The hydrogenase assembly protein HypC, from bacteria, poses a mixed chemical problem: greasy leucines and methionines lie among polar side chains and exposed backbone, and a nanobody must cover the first without stranding the rest. All structures and effects on binding here are computed, presumably reasonable guesses rather than measurements.

Target: MCLAVPMKVIEINGSLGMGEVGGVKREINLMLLSDIKIGEYVIVHAGSAIQKLDEAEAEKTLSLLREMVEKTNYFPSELLCMNYQ

Starting nanobody: EVQLVESGGGLVQPGGSLRLSCAASGVTFSNSVMGWFRQAPGKGREFVATHFLGLLITRTNYADSVKGRFTISRDNAGNSVYLQMNSLRAEDTAVYYCLFMTPDPEDPWNSIDYWGQGTQVTVSS

Modelled complex:
Amino acid sequence: MCLAVPMKVIEINGSLGMGEVGGVKREINLMLLSDIKIGEYVIVHAGSAIQKLDEAEAEKTLSLLREMVEKTNYFPSELLCMNYQ
Amino acid sequence: EVQLVESGGGLVQPGGSLRLSCAASGVTFSNSVMGWFRQAPGKGREFVATHFLGLLITRTNYADSVKGRFTISRDNAGNSVYLQMNSLRAEDTAVYYCLFMTPDPEDPWNSIDYWGQGTQVTVSS
Repeated sequence: MCLAVPMKVIEINGSLGMGEVGGVKREINLMLLSDIKIGEYVIVHAGSAIQKLDEAEAEKTLSLLREMVEKTNYFPSELLCMNYQ
Repeated sequence: EVQLVESGGGLVQPGGSLRLSCAASGVTFSNSVMGWFRQAPGKGREFVATHFLGLLITRTNYADSVKGRFTISRDNAGNSVYLQMNSLRAEDTAVYYCLFMTPDPEDPWNSIDYWGQGTQVTVSS
């Protein structure tokens, strides 16, 4: 099960980029967005950024993820399929 | 096997309207993105609009160049997507491609992407 997750864009290279959440970095596909800039937040599903988020929305979602990690003993990367073996 | 069939393209005058349709055949399409890209002659393929039908949330997104003029919608079953294009301009002339993206079940951080063959939209006097 892969939840859509907010990530901060930290690198951009053409239609690809690097997103970061909770210290975890993963390559993300940026082809579904226009005019994305480093430092902006996006919601990511199946490795693709599907929408920009404002900072308030991103922070709220991150707070919920932190609660889930504490209650379930899962890391964000595991819950979001970011460390798929 | 997923197949995408686009329709609704054609010739229209500036200021006119067209409605594109894309029907996907296959299994249930929840937790997926459907959408539209376009490609004008001599240019790369450009994002136009997407509809994400997620397990918990539903989202739409538009390229800035089409906001307020184009509307994406998806039928209740989730296997067809539509693009209502209003106030068309010459720069909207392109081949419009339907996209379907779903998580790869063997590696869900990656997607399996399916593309239609395209439908021509020409905006000319």

Numbering runs sequentially along each chain, not by an antibody scheme. Each mutant is compared with the parent, the best design so far.

## Positions 101 and 109

Does swapping methionine 101 to isoleucine and tryptophan 109 to leucine make a better binder?

Prediction: No, a worse one. In CDR3, Ile101 keeps methionine's contact with target Leu32. Leu109 meets target Leu80 and Cys81, but gives up tryptophan's packing against Met7, Arg26, Val44 and Met82 and its hydrogen bond to the Glu27 backbone. Losing the ring plausibly hurts, though either swap could contribute.

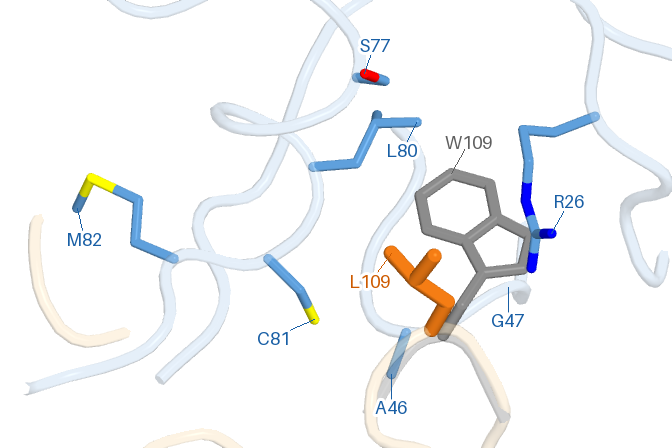
Tryptophan 109 to leucine, with the old side chain gray, the new orange, and target residues including Arg26, Leu80 and Cys81 blue. These views use one predicted model apiece and draw its polar contacts as dashes; the text counts only contacts that most of the models share.

## Position 50

Is the threonine 50 to valine mutant a stronger binder?

Prediction: No, it should bind about as well, and the parent stays. Thr50 in CDR2 rests against target Leu32, while the similarly sized valine only grazes Leu32 and Ile50. The hydroxyl seems dispensable.

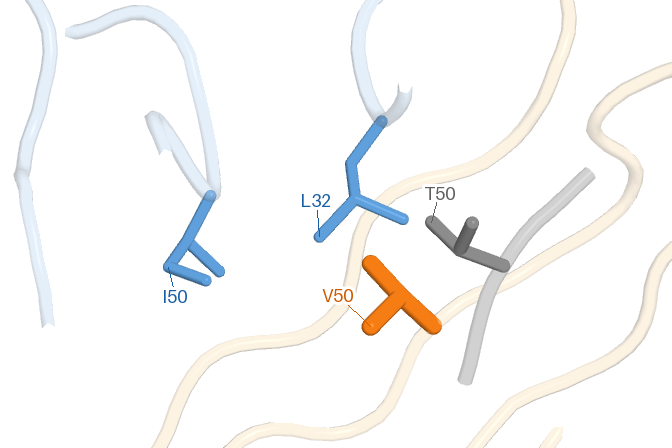
Threonine 50 to valine, beside target Leu32 and Ile50.

## Position 31

Is asparagine 31 to phenylalanine expected to increase affinity?

Prediction: No; a large decrease is expected. Asn31 in CDR1 lies against target His45, with a hydrogen bond involving backbone. The mutant cannot be placed reliably on the target, so crowding by the rigid ring is only a guess.

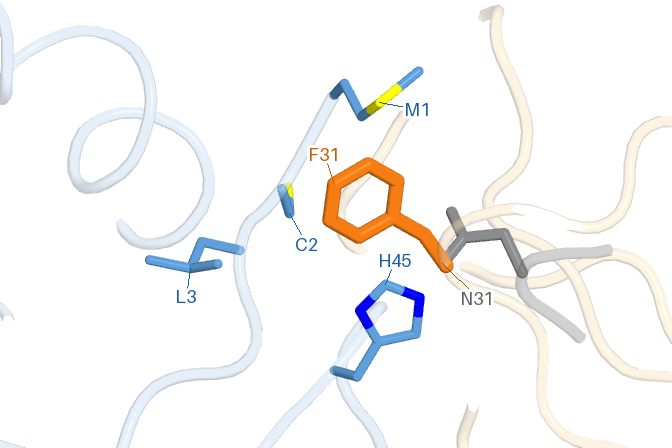
Asparagine 31 to phenylalanine, near target Met1, Cys2, Leu3 and His45.

## Position 56

If leucine 56 were swapped to isoleucine, would binding suffer?

Prediction: No, it would hold steady, and the parent stays. Leu56 in CDR2 sits against target Leu3, which isoleucine merely brushes. A looser hydrophobic fit appears tolerable.

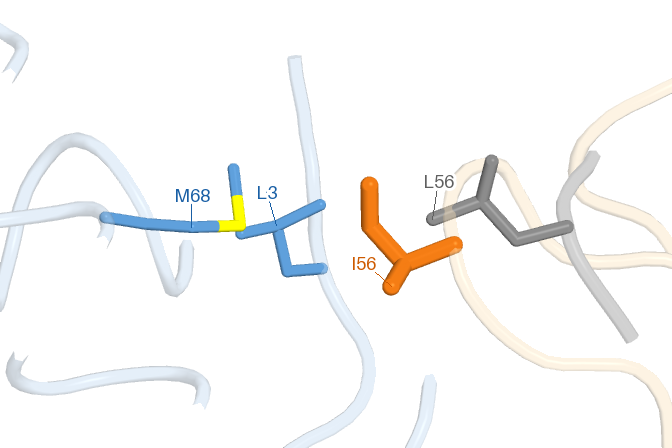
Leucine 56 to isoleucine, with target Leu3 and Met68.

## Position 113

What is the expected effect of aspartate 113 to glutamine?

Prediction: Enhanced binding, making this mutant the parent. Asp113 in CDR3 has no lasting contact, whereas Gln113 reaches target Met31; a longer, neutral side chain probably suits that nonpolar neighbor. Binder Ser111 gains hydrogen bonds to the backbone of target Ala46, and binder Asn31 gains hydrogen bonding to target His45, though binder Pro108 leaves target Cys2.

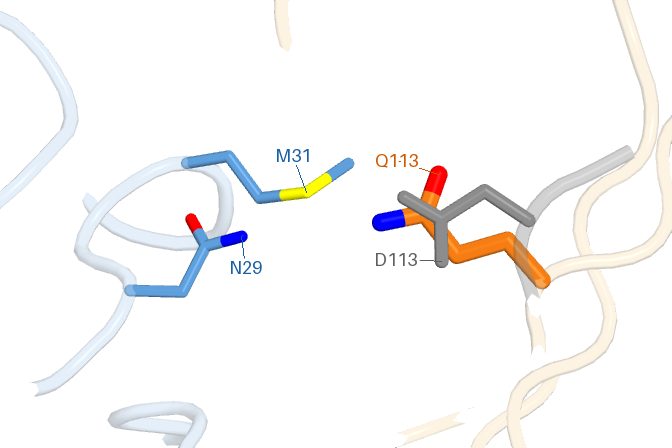
Aspartate 113 to glutamine, near target Asn29 and Met31.

## Positions 99 and 108

Does swapping leucine 99 to alanine and proline 108 to tyrosine make a better binder?

Prediction: No, a far worse one. In the parent's CDR3, Leu99 skims target Met31 and Leu32, and Pro108 touches target Cys81. No dependable complex emerges for the mutant. Alanine might leave a cavity, or tyrosine might disturb the loop; the effects cannot be separated.

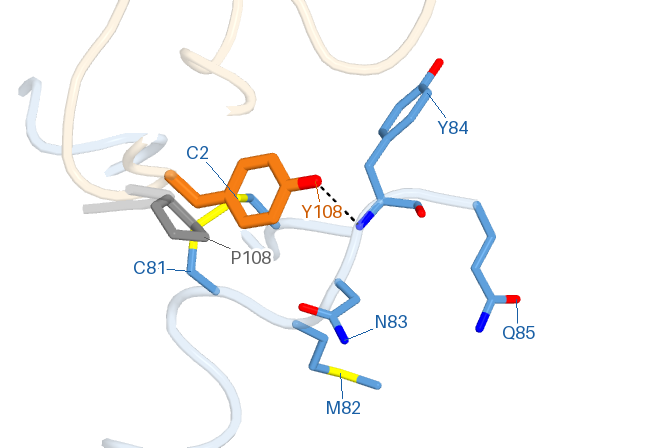
Proline 108 to tyrosine, with target Cys2 and Cys81 through Gln85.

## Position 56 again

Is the leucine 56 to arginine mutant a stronger binder?

Prediction: No, a weaker one. Leu56 now contacts target Leu3 and Met68, but arginine only grazes Gln85. Binder Asn31 also loses target His45, and binder Phe52 loses target Ala4. Since isoleucine is tolerated, this patch probably prefers a compact hydrophobe to a long, charged chain.

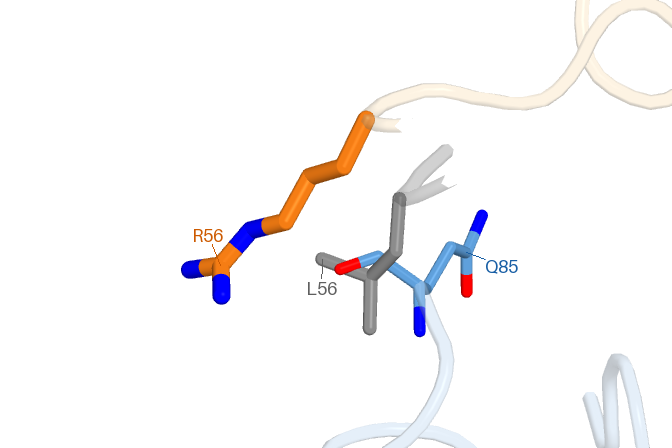
Leucine 56 to arginine near target Gln85, with the old binder laid onto the new pose.

## Position 101

Is methionine 101 to asparagine expected to increase affinity?

Prediction: No; a decrease is expected. Methionine covers target Leu32, while the shorter, polar asparagine scarcely reaches Leu32 or Ser48. Despite gains elsewhere, binder Phe37 and Thr50 lose target Met31 and Leu32 respectively, suggesting a loosened hydrophobic cluster.

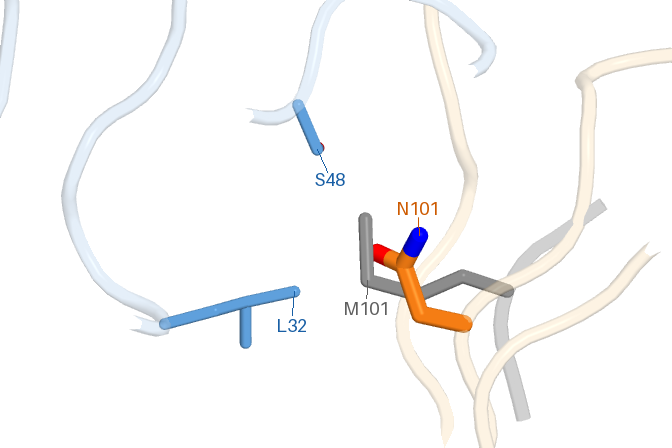
Methionine 101 to asparagine, beside target Leu32 and Ser48.

## Position 52

If phenylalanine 52 were swapped to isoleucine, would binding suffer?

Prediction: Yes, severely. Phe52 in CDR2 spans target Ala4, His45 and Ile50. The mutant's placement is uncertain, but hydrophobicity alone seems insufficient: a branched chain probably cannot replace the broad, flat ring.

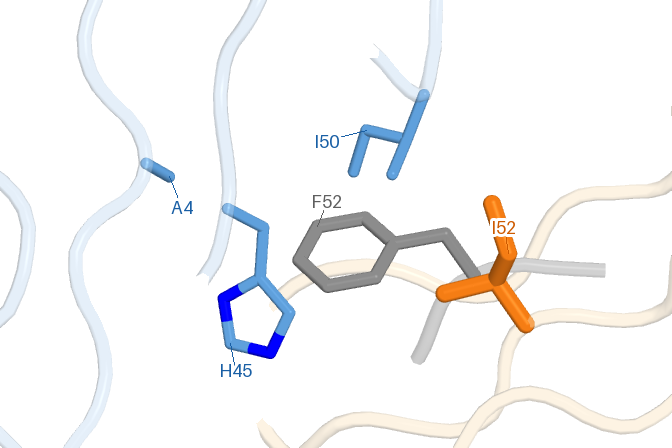
Phenylalanine 52 to isoleucine, among target Ala4, His45 and Ile50.

## Positions 107 and 108

What is the expected effect of aspartate 107 to isoleucine together with proline 108 to arginine?

Prediction: Enhanced binding, and both swaps enter the parent. Neither residue at 107 makes a persistent contact. Arg108 retains proline's contact with target Cys81 and adds hydrogen bonds to the Ser77 and Met82 backbone, a natural role for a long hydrogen-bond donor. Binder Trp109 and Asn110 gain backbone pairing with target Cys81 and Ala46 respectively. These gains apparently outweigh lost hydrogen bonds to target Gln51 and Leu32, though this mutant isolates neither swap.

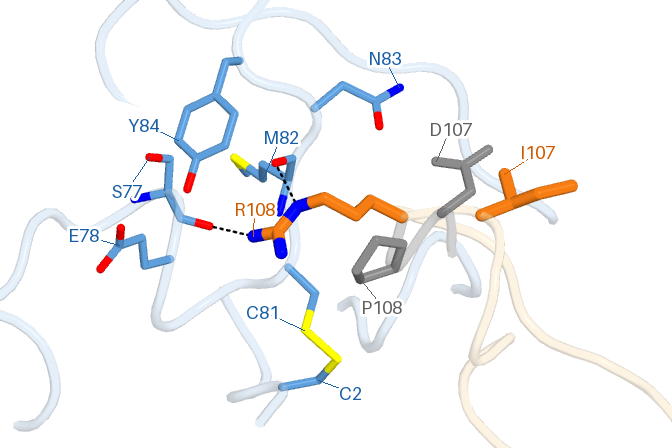
Proline 108 to arginine and aspartate 107 to isoleucine, near target Ser77, Cys81 and Met82.

## Position 31 again

Does swapping asparagine 31 to glutamate make a better binder?

Prediction: No, about the same, so asparagine stays. Glutamate keeps the hydrogen bond that asparagine now makes to the backbone of target Cys2, and trades target His45 for Met1. Polar side chains seem to fit here where phenylalanine does not.

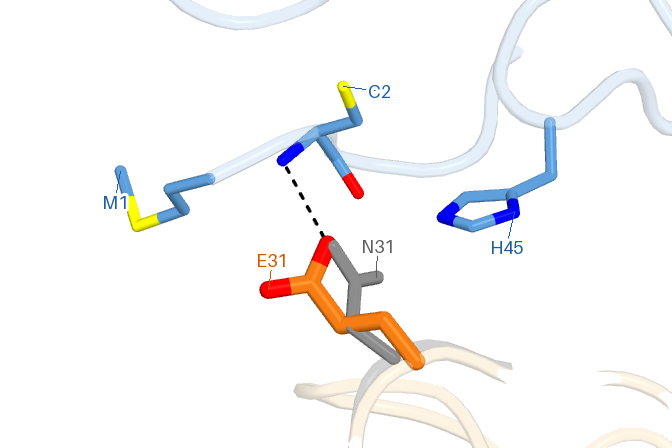
Asparagine 31 to glutamate, with target Met1, Cys2 and His45.

## Position 55

Is the leucine 55 to isoleucine mutant a stronger binder?

Prediction: Yes, stronger, and it becomes the parent. Both isomers at this CDR2 position lie against target Met1 and Leu3. Binder Arg108 gains packing against target Met82, but the contacts do not clearly explain the improvement.

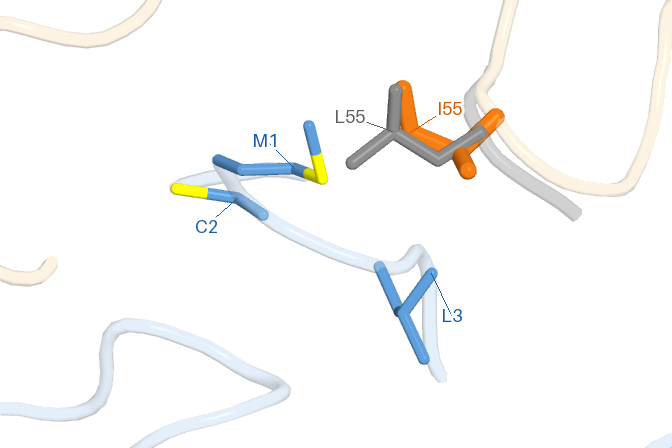
Leucine 55 to isoleucine, beside target Met1, Cys2 and Leu3.

## Position 59

Is arginine 59 to lysine expected to increase affinity?

Prediction: No; no change is expected, and arginine stays. In CDR2, either side chain runs along target Gln51 and forms a salt bridge with Glu57, so either positive group appears to serve.

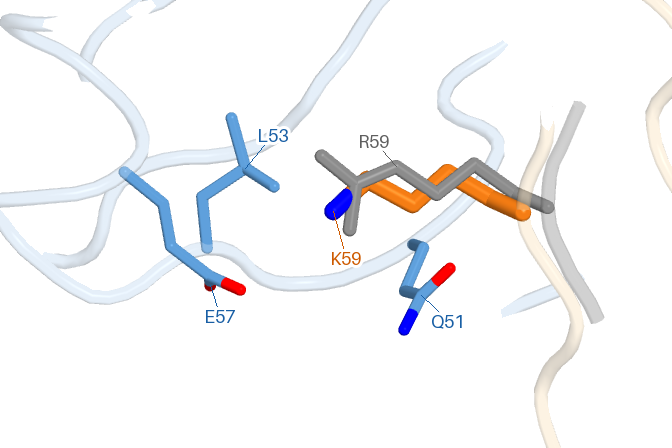
Arginine 59 to lysine, near target Gln51, Leu53 and Glu57.

## Position 108

If arginine 108 were swapped back to proline, would binding suffer?

Prediction: Yes, it would. Proline keeps target Cys81 but loses the hydrogen bonds to Ser77 and Met82 and the packing along Met82, Asn83 and Tyr84. Binder Asn110 also loses its pairing with target Ala46. Because binder Ile107 remains, this comparison shows that arginine itself contributes.

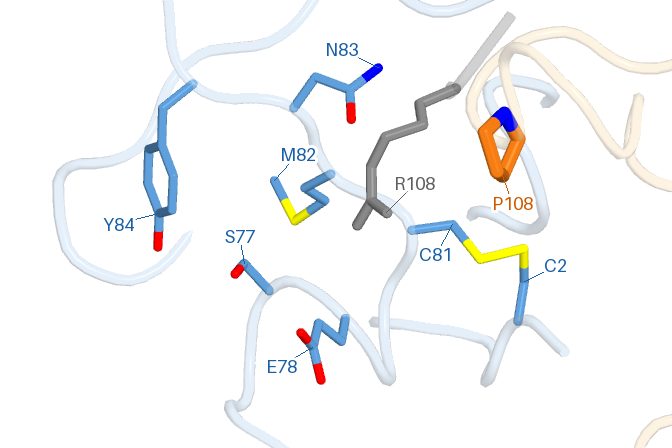
Arginine 108 to proline, with target Ser77 and Cys81 through Tyr84.

## Position 109

What is the expected effect of tryptophan 109 to aspartate?

Prediction: Greatly diminished binding. Aspartate forms a salt bridge with target Arg26 but abandons the pocket lined by Met7, Val44, Ala46, Gly47 and Met82, along with hydrogen bonds to Glu27 and Cys81. Binder Arg108 loses contacts too. An ion pair seems a poor exchange for filling this pocket, consistent with the mutant carrying leucine here.

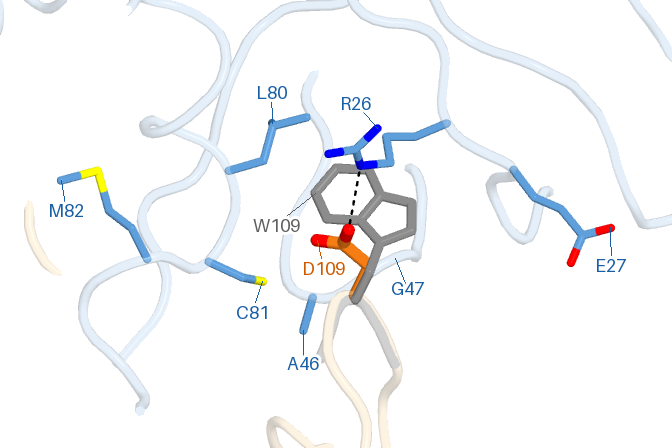
Tryptophan 109 to aspartate, near target Arg26, Glu27, Gly47 and Met82.

## Positions 99 and 103

Does swapping leucine 99 to alanine and proline 103 to serine make a better binder?

Prediction: No, a far worse one. Leu99 only brushes target Leu32, while Pro103 nestles against target Cys2, His45 and Ala46. The mutant yields no trustworthy arrangement. Serine may slacken CDR3, or leucine may support it from beneath. Both mutants carrying Ala99 fare very badly, but neither tests it alone.

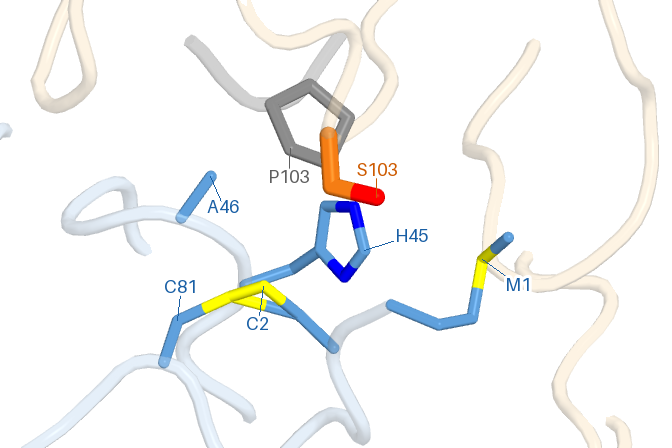
Proline 103 to serine, beside target Cys2, His45 and Ala46.

## What the predictions favor

The best design carries leucine 55 to isoleucine, aspartate 107 to isoleucine, proline 108 to arginine and aspartate 113 to glutamine. It is predicted to bind far better than the start, with a confidently modelled interface.

Final nanobody: EVQLVESGGGLVQPGGSLRLSCAASGVTFSNSVMGWFRQAPGKGREFVATHFLGILITRTNYADSVKGRFTISRDNAGNSVYLQMNSLRAEDTAVYYCLFMTPDPEIRWNSIQYWGQGTQVTVSS

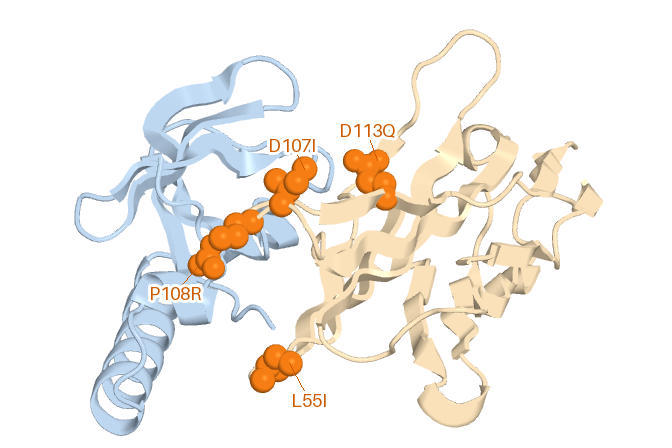
The whole final complex, with the target pale blue, the binder pale orange and side chains that differ from the start as orange spheres.

The predictions favor aromatic anchors on the binder: Trp109 in the pocket around target Met7 and Val44, and Phe52 across target Ala4, His45 and Ile50. They favor arginine at 108 to reach the target's backbone near Met82, and neutral glutamine at 113 beside target Met31. Binder Met101, with framework Phe37, Phe47 and Trp115, covers the target's Met31 and Leu32 patch, while binder Ile55 and Leu56 cover target Leu3. Binder position 31 accepts asparagine or glutamate, and 59 arginine or lysine.

The predictions argue against shrinking either anchor, putting a bulky ring at 31, or bringing arginine to 56 or asparagine to 101, where the target offers nonpolar surface. Binder Leu99 and Pro103 are best retained, although that evidence comes only from paired swaps.